How does a small helical protein hold on to a surface that is partly charged and partly greasy? The target, a glutaredoxin family protein from a Planctomycetota bacterium, presents a helix with acidic side chains at one end and small hydrophobic ones at the other. Carboxylates are costly to pull out of water unless they find polar partners, while hydrocarbon gains from being covered. All the structures and binding outcomes here come from computation, and none has been measured.

The target sequence is: MIPQTVAGVLYSRRGCHLCEQAEDLVAVLMPAVVIRDVDAEPATRMRYGDRVPVLEVDGAVVMEGRFDERALAAWLAVRTTTRG

The starting binder, 91 residues long, is: SREIRRRIREIKREAEEVVREVEEKGLGDTPLGENLRGIKERLFGKLRALKRAVTEASKENWIRVRRAAIKLFRWYSRILEELRELLAALQ

Here is the predicted structure of the unmutated complex.
């Protein structure tokens, strides 16, 4: 449970089906992640606008586009082990 | 259409049960509790839209409506299952 407190940002866009799925999944597995509108700032729109949804943790992109619950859970498990 | 309406009722009950469990465990004011309420709001909105689509379905678009229903139920059943597993791990 403690590993699921990982902070980060999910860049998303309203009306995007893949974004809605990523939001649901991240809300459960990584409740400390903040959801941001990718179009709210020009810099993030330029960087990630064509790639949403984009999950960024510690400045690095962890997952983008089609989110897979098994892959995200596996990433969380590895991160917890290596940080331990 | 009767099967889809039954599944709508079932998944609504499942979502409400998970919300109650989060509250009973004292997690309502946590980020998880807030997120769960948001997920429920999105799910219920999609279920209302599905219910309308089922009522208004024609022979031509029935297959599309049924396919949309299957995808919706599969995704949110998976999300609710993940939540139940998480809650089961908490004491």
């Amino acid at each position: 449970m403690i590993p699921q407190t990982v902070a980060g940002v999910l860049y998303s866009r309203r009306g995007c089906h893949l974004c809605e799925q990523a939001e649901d999944l991240v809300a459960v597995l990584m409740p400390a992640v903040v959801i941001r509108d990718v179009d709210a700032e020009p810099a993030t729109r330029m960087r990630y606008g064509d790639r949403v949804p984009v999950l960024e943790v510690d400045g690095a992109v962890v997952m983008e586009g089609r989110f897979d619950e098994r892959a995200l859970a596996a990433w969380l498990a590895v991160r917890t082990t290596t940080r331990g | 259409s009767r099967e889809i309406r039954r599944r709508i009722r079932e998944i609504k009950r499942e979502a409400e049960e998970v919300v109650r469990e989060v509250e009973e465990k004292g997690l309502g004011d946590t980020p998880l509790g807030e997120n769960l309420r948001g997920i429920k709001e999105r799910l219920f909105g999609k279920l209302r839209a599905l219910k309308r689509a089922v009522t208004e379905a024609s022979k031509e678009n029935w297959i599309r409506v049924r396919r949309a229903a299957i995808k919706l139920f599969r995704w949110y059943s998976r999300i609710l299952e993940e939540l139940r597993e998480l809650l089961a791990a908490l004491q």

Round 1 makes three edits to the binder: Arg42→Tyr, Arg78→Leu and Leu86→Val. Arg42, on helix 2, forms salt bridges with target Glu23 and Asp24. On helix 3, Arg78 pairs with target Glu69, and Leu86 grazes target Met1 and Val28. Predicted affinity following these edits turns out far lower, and no reliable binding pose emerges. Lost charge pairing is a plausible cause, though no single edit can be blamed.

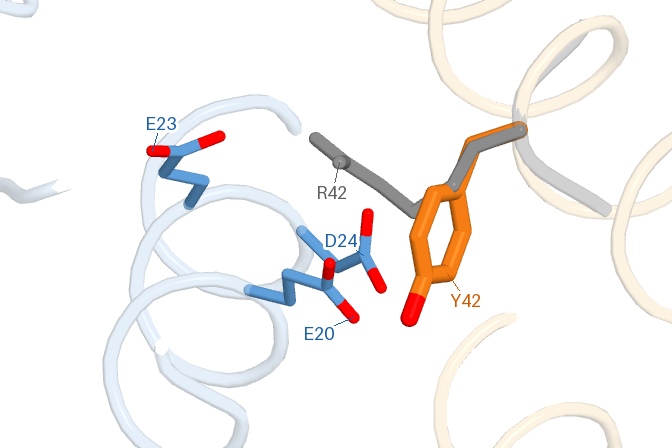
Arg42→Tyr overlaid on the earlier pose, with the old side chain gray, the new one orange, and target Glu20, Glu23 and Asp24 blue. The close-ups each come from a single predicted structure, whose polar contacts are dashed; the description keeps to bonds found in a majority of the models.

Round 2 returns to the starting design, still the current lead, for Tyr76→His on helix 3. The tyrosine rests against target Asp24 and hydrogen-bonds to it. Introducing histidine sharply lowers predicted affinity and leaves the binder without a clear placement. The shorter side chain probably cannot reproduce tyrosine's reach to the carboxylate.

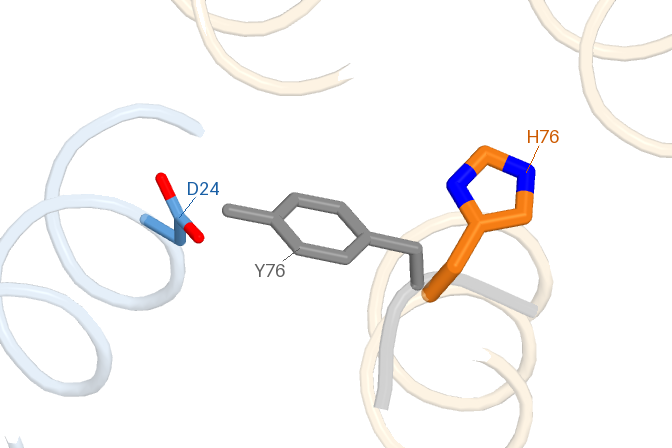
Tyr76→His beside target Asp24.

Round 3 combines Asn35→Val, Ile39→Trp and Leu90→Phe. Asn35 and Ile39, on helix 2, both touch target Ala27, and Asn35 hydrogen-bonds to its backbone. Leu90, at the end of helix 3, just brushes target Met1. Modelled binding strength seems far lower than for the current lead, with no dependable pose. A lost hydrogen bond or crowding by tryptophan could be responsible.

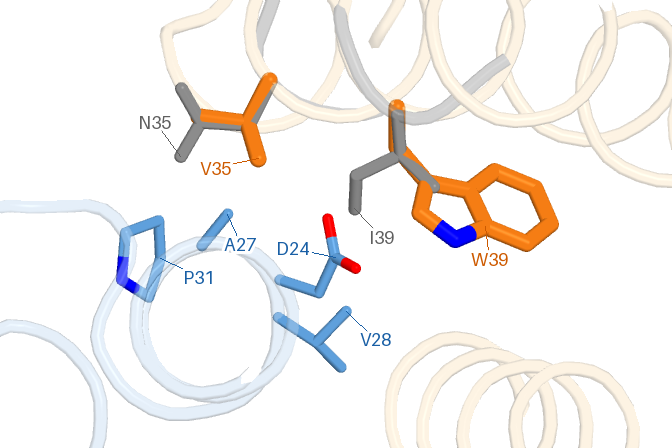
Asn35→Val and Ile39→Trp overlaid on the earlier pose, near target Asp24, Ala27, Val28 and Pro31.

Round 4 brings Asn35→His, Arg78→Glu and Leu83→Ser, replacing residues that contact target Ala27, Glu69 and Val28, respectively. With this set, predicted binding gets much worse, and the complex is poorly defined. Putting an acid opposite target Glu69 and removing hydrophobic cover from Val28 both look costly, but the effects cannot be separated.

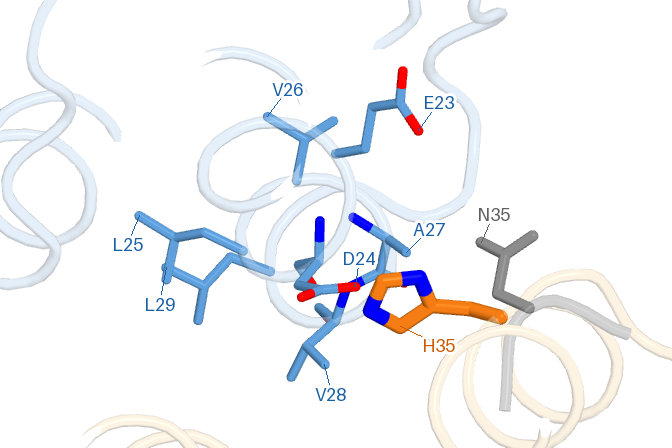
Asn35→His overlaid on the earlier pose, along target Glu23 through Leu29.

Round 5 pairs Tyr76→His with Leu90→Phe, changing a hydrogen-bond partner of target Asp24 and a faint contact with target Met1. Computed affinity turns out far lower, again without a trustworthy pose. The histidine does this alone, and Phe90 evidently offers no rescue.

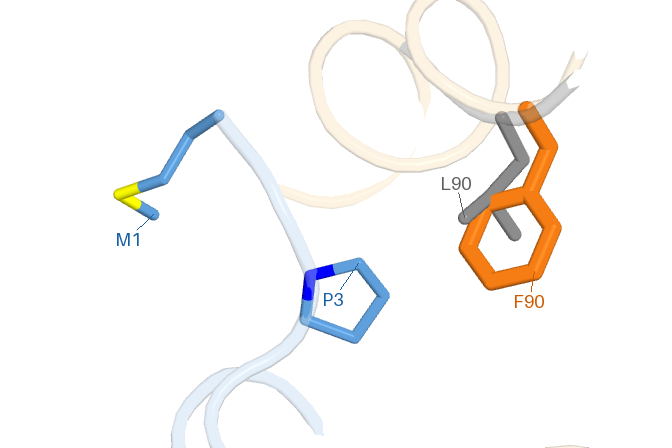
Leu90→Phe near target Met1 and Pro3.

Round 6 tries Lys46→Trp on helix 2, where the lysine makes a salt bridge with target Glu20. Introducing tryptophan greatly lowers expected affinity, and the binder finds no convincing position. The edit both removes a charge and adds a bulky ring beside an acid, and either may contribute.

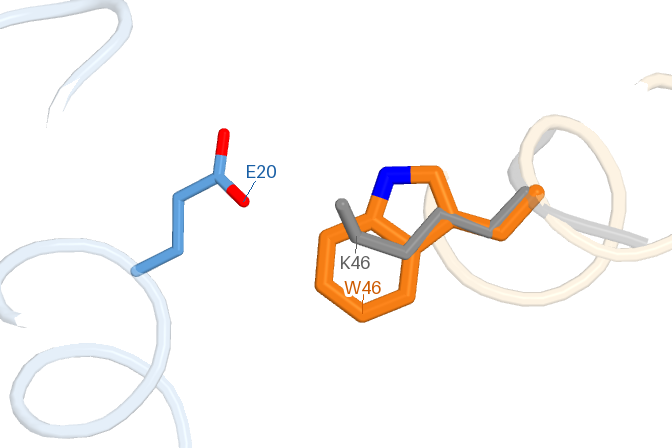
Lys46→Trp overlaid on the earlier pose, beside target Glu20.

Round 7 joins Glu3→Arg to Tyr76→Phe. Glu3, on helix 1, has no lasting target contact, whereas Tyr76 bonds to target Asp24. Predicted binding strength for this variant seems far below the current lead's, and its pose is uncertain. Phenylalanine keeps the ring but lacks the hydroxyl, which points to the hydrogen bond, although an effect of Arg3 is not excluded.

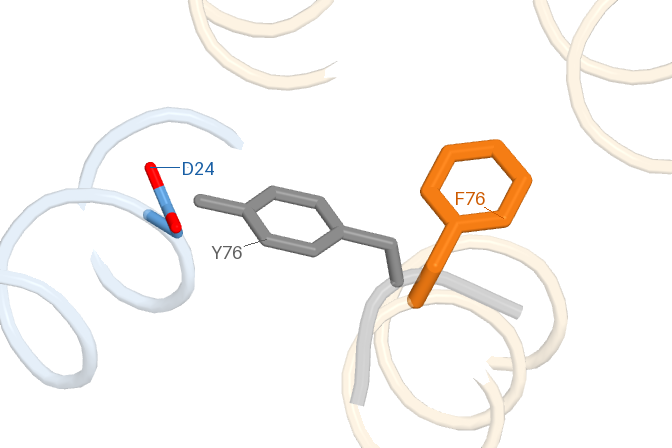
Tyr76→Phe beside target Asp24.

Round 8 makes the edit Leu86→Ile, at a residue that only skims target Met1 and Val28. Here, predicted binding gets better, and the variant becomes the current lead. Ile86 settles against target Pro3 and Val28, while binder Glu82 gains contact with target Leu29. Leucine and isoleucine are isomers, so the gain probably comes from shape.

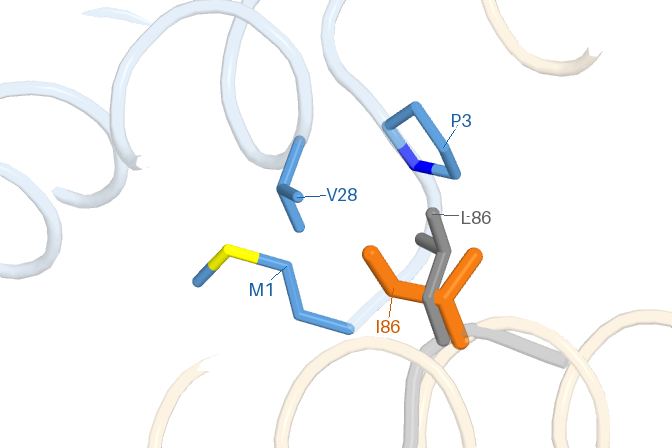
Leu86→Ile among target Met1, Pro3 and Val28.

Round 9 applies Tyr76→Phe, Ile79→Val and Glu85→Gln, all on helix 3. Tyr76 bonds to target Asp24, Ile79 lies against target Asp24 and Leu25, and Glu85 hardly reaches target Met1. Modelled affinity following these edits turns out far lower, with no settled pose. The missing hydroxyl is again a suspect, perhaps compounded by the smaller valine.

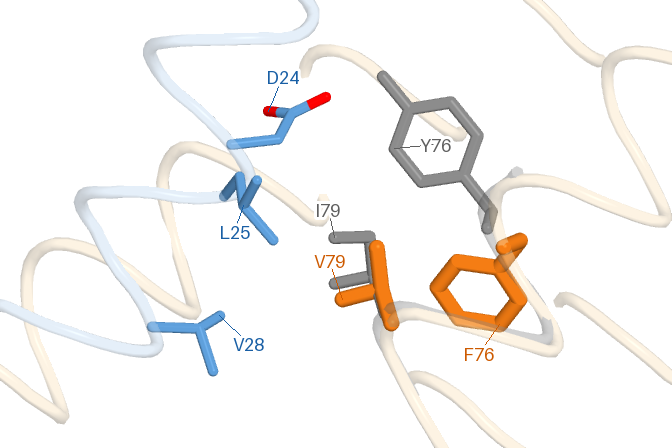
Ile79→Val and Tyr76→Phe overlaid on the earlier pose, near target Asp24, Leu25 and Val28.

Round 10 combines Thr30→Ser, Pro31→Trp and Glu82→Val. Thr30 is a loop residue without a stable target contact, and binder Pro31, on helix 2, touches the target's own Pro31. Glu82 lies against target Val28 and Leu29, close to the like charge of target Glu69. Introducing these edits raises predicted affinity, and all three are carried forward. Trp31 spans target Pro3 and Pro31, Val82 touches target Glu69, and Ser30 stays uninvolved, while binder Leu90 loses a contact with target Ile2. Broader ring packing and relief of charge repulsion are both reasonable explanations.

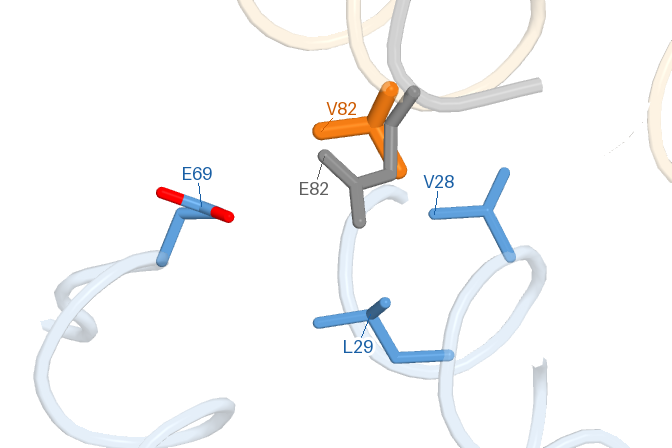
Glu82→Val near target Val28, Leu29 and Glu69.

Round 11 tests Gly28→Asp, at a binder loop position that makes no persistent target contact. Computed binding strength seems about level with the current lead, and the edit is not kept. The aspartate also stays clear of the target, which likely explains the indifference.

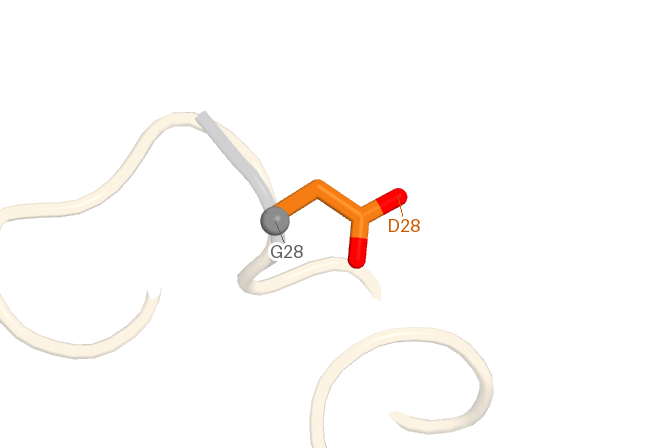
Gly28→Asp, with no target residue near enough to draw.

Round 12 makes Arg42→Phe, Tyr76→Phe and Ile86→Lys. Arg42 pairs with target Glu23 and Asp24, Tyr76 also bonds to Asp24, and Ile86 covers target Pro3 and Val28. When it comes to this trio, predicted binding gets far worse, and no credible complex forms. Target Asp24 probably suffers from losing polar partners, and the lysine's own effect is unknown.

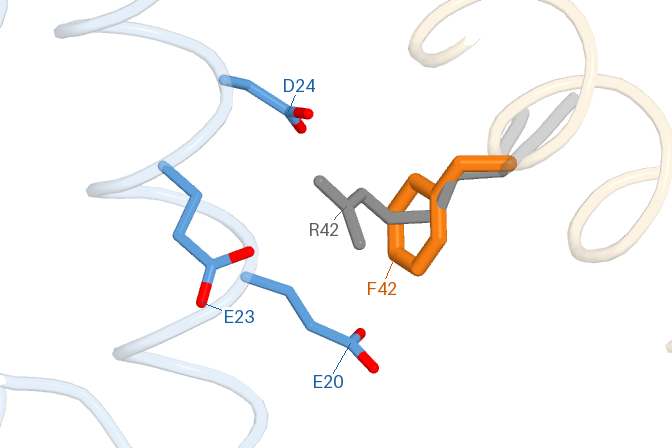
Arg42→Phe overlaid on the earlier pose, facing target Glu20, Glu23 and Asp24.

Round 13 pairs Val82→Leu with Ile86→Asn, a turn apart on helix 3. Val82 touches target Glu69, and Ile86 sits against target Pro3 and Val28. Predicted affinity following the pair turns out higher, making this the current lead. Leu82 packs against target Val28, and Asn86 hydrogen-bonds to that residue's backbone. Binder Trp75 also gains packing against target Asp24, and binder Ile79 shifts from target Leu25 to Val28. Engaging Val28 through both packing and a backbone bond may be the advantage, but neither edit is tested alone.

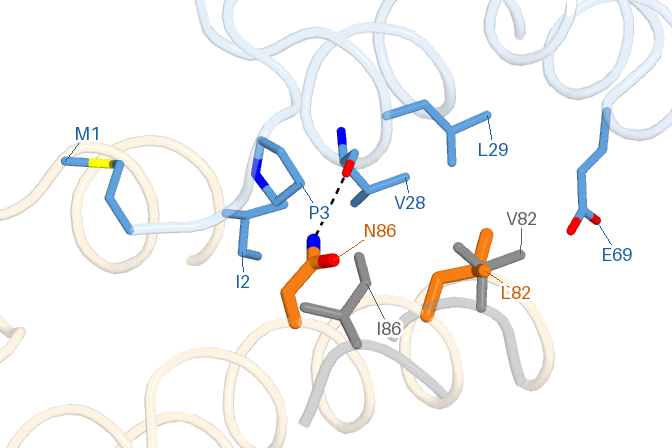
Val82→Leu and Ile86→Asn with target residues including Pro3, Val28, Leu29 and Glu69.

Round 14 tries Lys46→Ala at the salt-bridge partner of target Glu20. Introducing alanine lowers modelled affinity. Ala46 makes no steady contact, and new packing by binder Ile39, Arg42 and Ile79 does not compensate. The salt bridge therefore appears useful in itself, and tryptophan's larger penalty, on an earlier design, may reflect its added bulk.

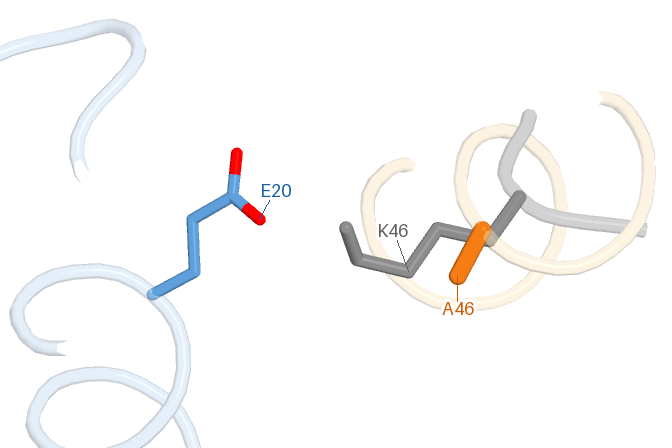
Lys46→Ala beside target Glu20.

Round 15 combines Asn35→Val and Arg78→His. Asn35 bonds to the backbone of target Ala27, and Arg78 forms a salt bridge with target Glu69. Expected binding strength for the variant seems lower than for the current lead. Val35 touches target Ala27 and Val28 without the backbone bond, while His78 meets target Glu69 with a hydrogen bond in place of the salt bridge. Either trade could account for the decline.

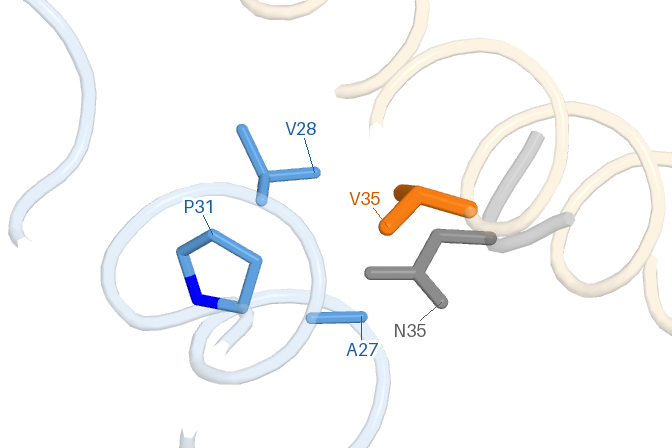
Asn35→Val near target Ala27, Val28 and Pro31.

Round 16 makes Leu83→Phe on helix 3, where leucine leans on target Val28. With this edit, predicted binding stays about where it was, and the current lead keeps its leucine. Phe83 still touches target Val28, while binder Ile39 gains contact with target Asp24 and binder Ile79 loses Val28. Either hydrophobic side chain seems able to do the job.

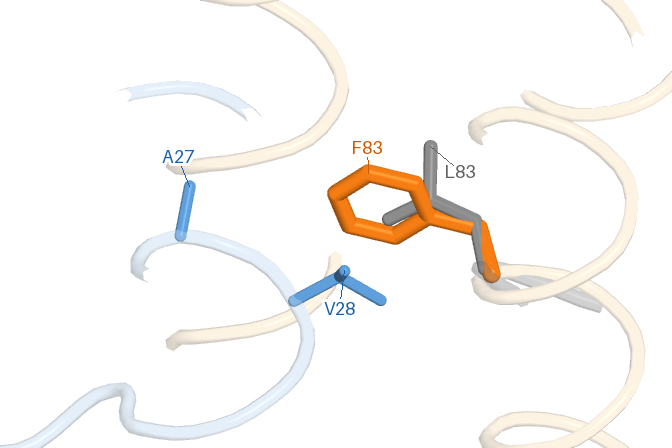
Leu83→Phe beside target Ala27 and Val28.

Round 17 applies Arg42→Phe, Lys46→Arg and Leu90→Val. Arg42 pairs with target Glu23 and Asp24, Lys46 pairs with target Glu20, and Leu90 now has no regular contact. Computed affinity turns out far lower, with no reliable pose. Since position 46 stays positive, the loss of Arg42 is the likeliest cause, though it is not isolated.

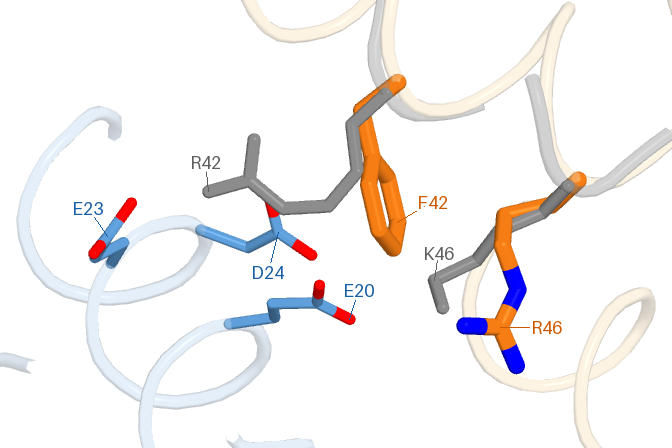
Arg42→Phe and Lys46→Arg overlaid on the earlier pose, facing target Glu20, Glu23 and Asp24.

Round 18 tests Leu82→Asn, replacing a side chain that rests on target Val28. Introducing asparagine lowers predicted affinity drastically and leaves the pose unresolved. Lost hydrophobic packing is the probable reason. Earlier designs do dock with polar Glu82, but they have a hydrophobic residue at 86, so the need for Leu82 may depend on its neighbor.

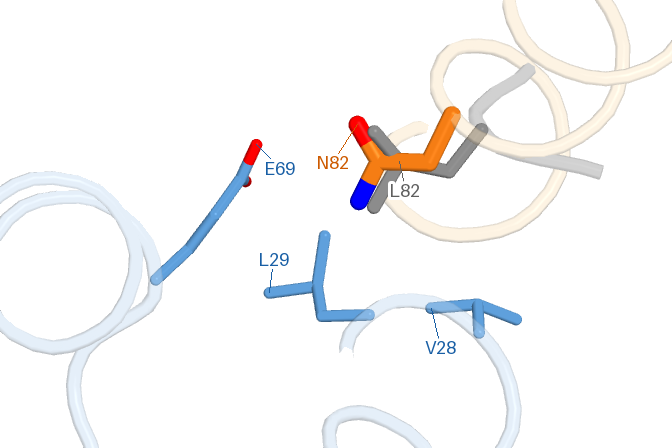
Leu82→Asn near target Val28, Leu29 and Glu69.

The best design overall comes from round 13 and is predicted to bind far better than the start, with a confidently modelled interface. Relative to the start, it carries Thr30→Ser, Pro31→Trp, Glu82→Leu and Leu86→Asn.

Its sequence is: SREIRRRIREIKREAEEVVREVEEKGLGDSWLGENLRGIKERLFGKLRALKRAVTEASKENWIRVRRAAIKLFRWYSRILELLRENLAALQ

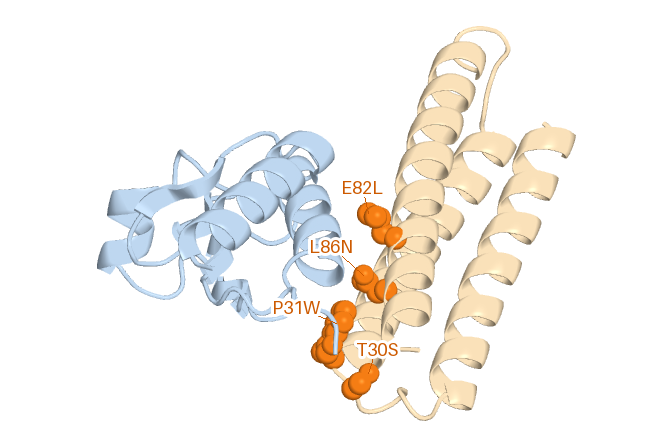
The whole final complex, with the target pale blue, the binder pale orange, and side chains that differ from the start as orange spheres.

Opposite the target's acids, the predictions favor positive charges and hydrogen-bond donors from binder helices 2 and 3. Arg42 serves target Glu23 and Asp24, Lys46 serves Glu20, Arg78 serves Glu69, and Trp75 and Tyr76 both bond to Asp24. Single edits support Tyr76 and Lys46, whereas the case for the arginines rests on combined edits, and that for Trp75 on contacts alone.

Over the hydrophobic patch, they favor Ile79, Leu82 and either leucine or phenylalanine at 83 around target Val28, with Trp31 against target Pro31. Polar side chains fit here where they have a backbone partner, as binder Asn35 does in target Ala27 and Asn86 in Val28. The changes to avoid, on these predictions, are stripping positive charge from opposite the acids, replacing Tyr76 even with another aromatic, placing a bulky ring at 46, and exchanging Leu82 for a short polar side chain.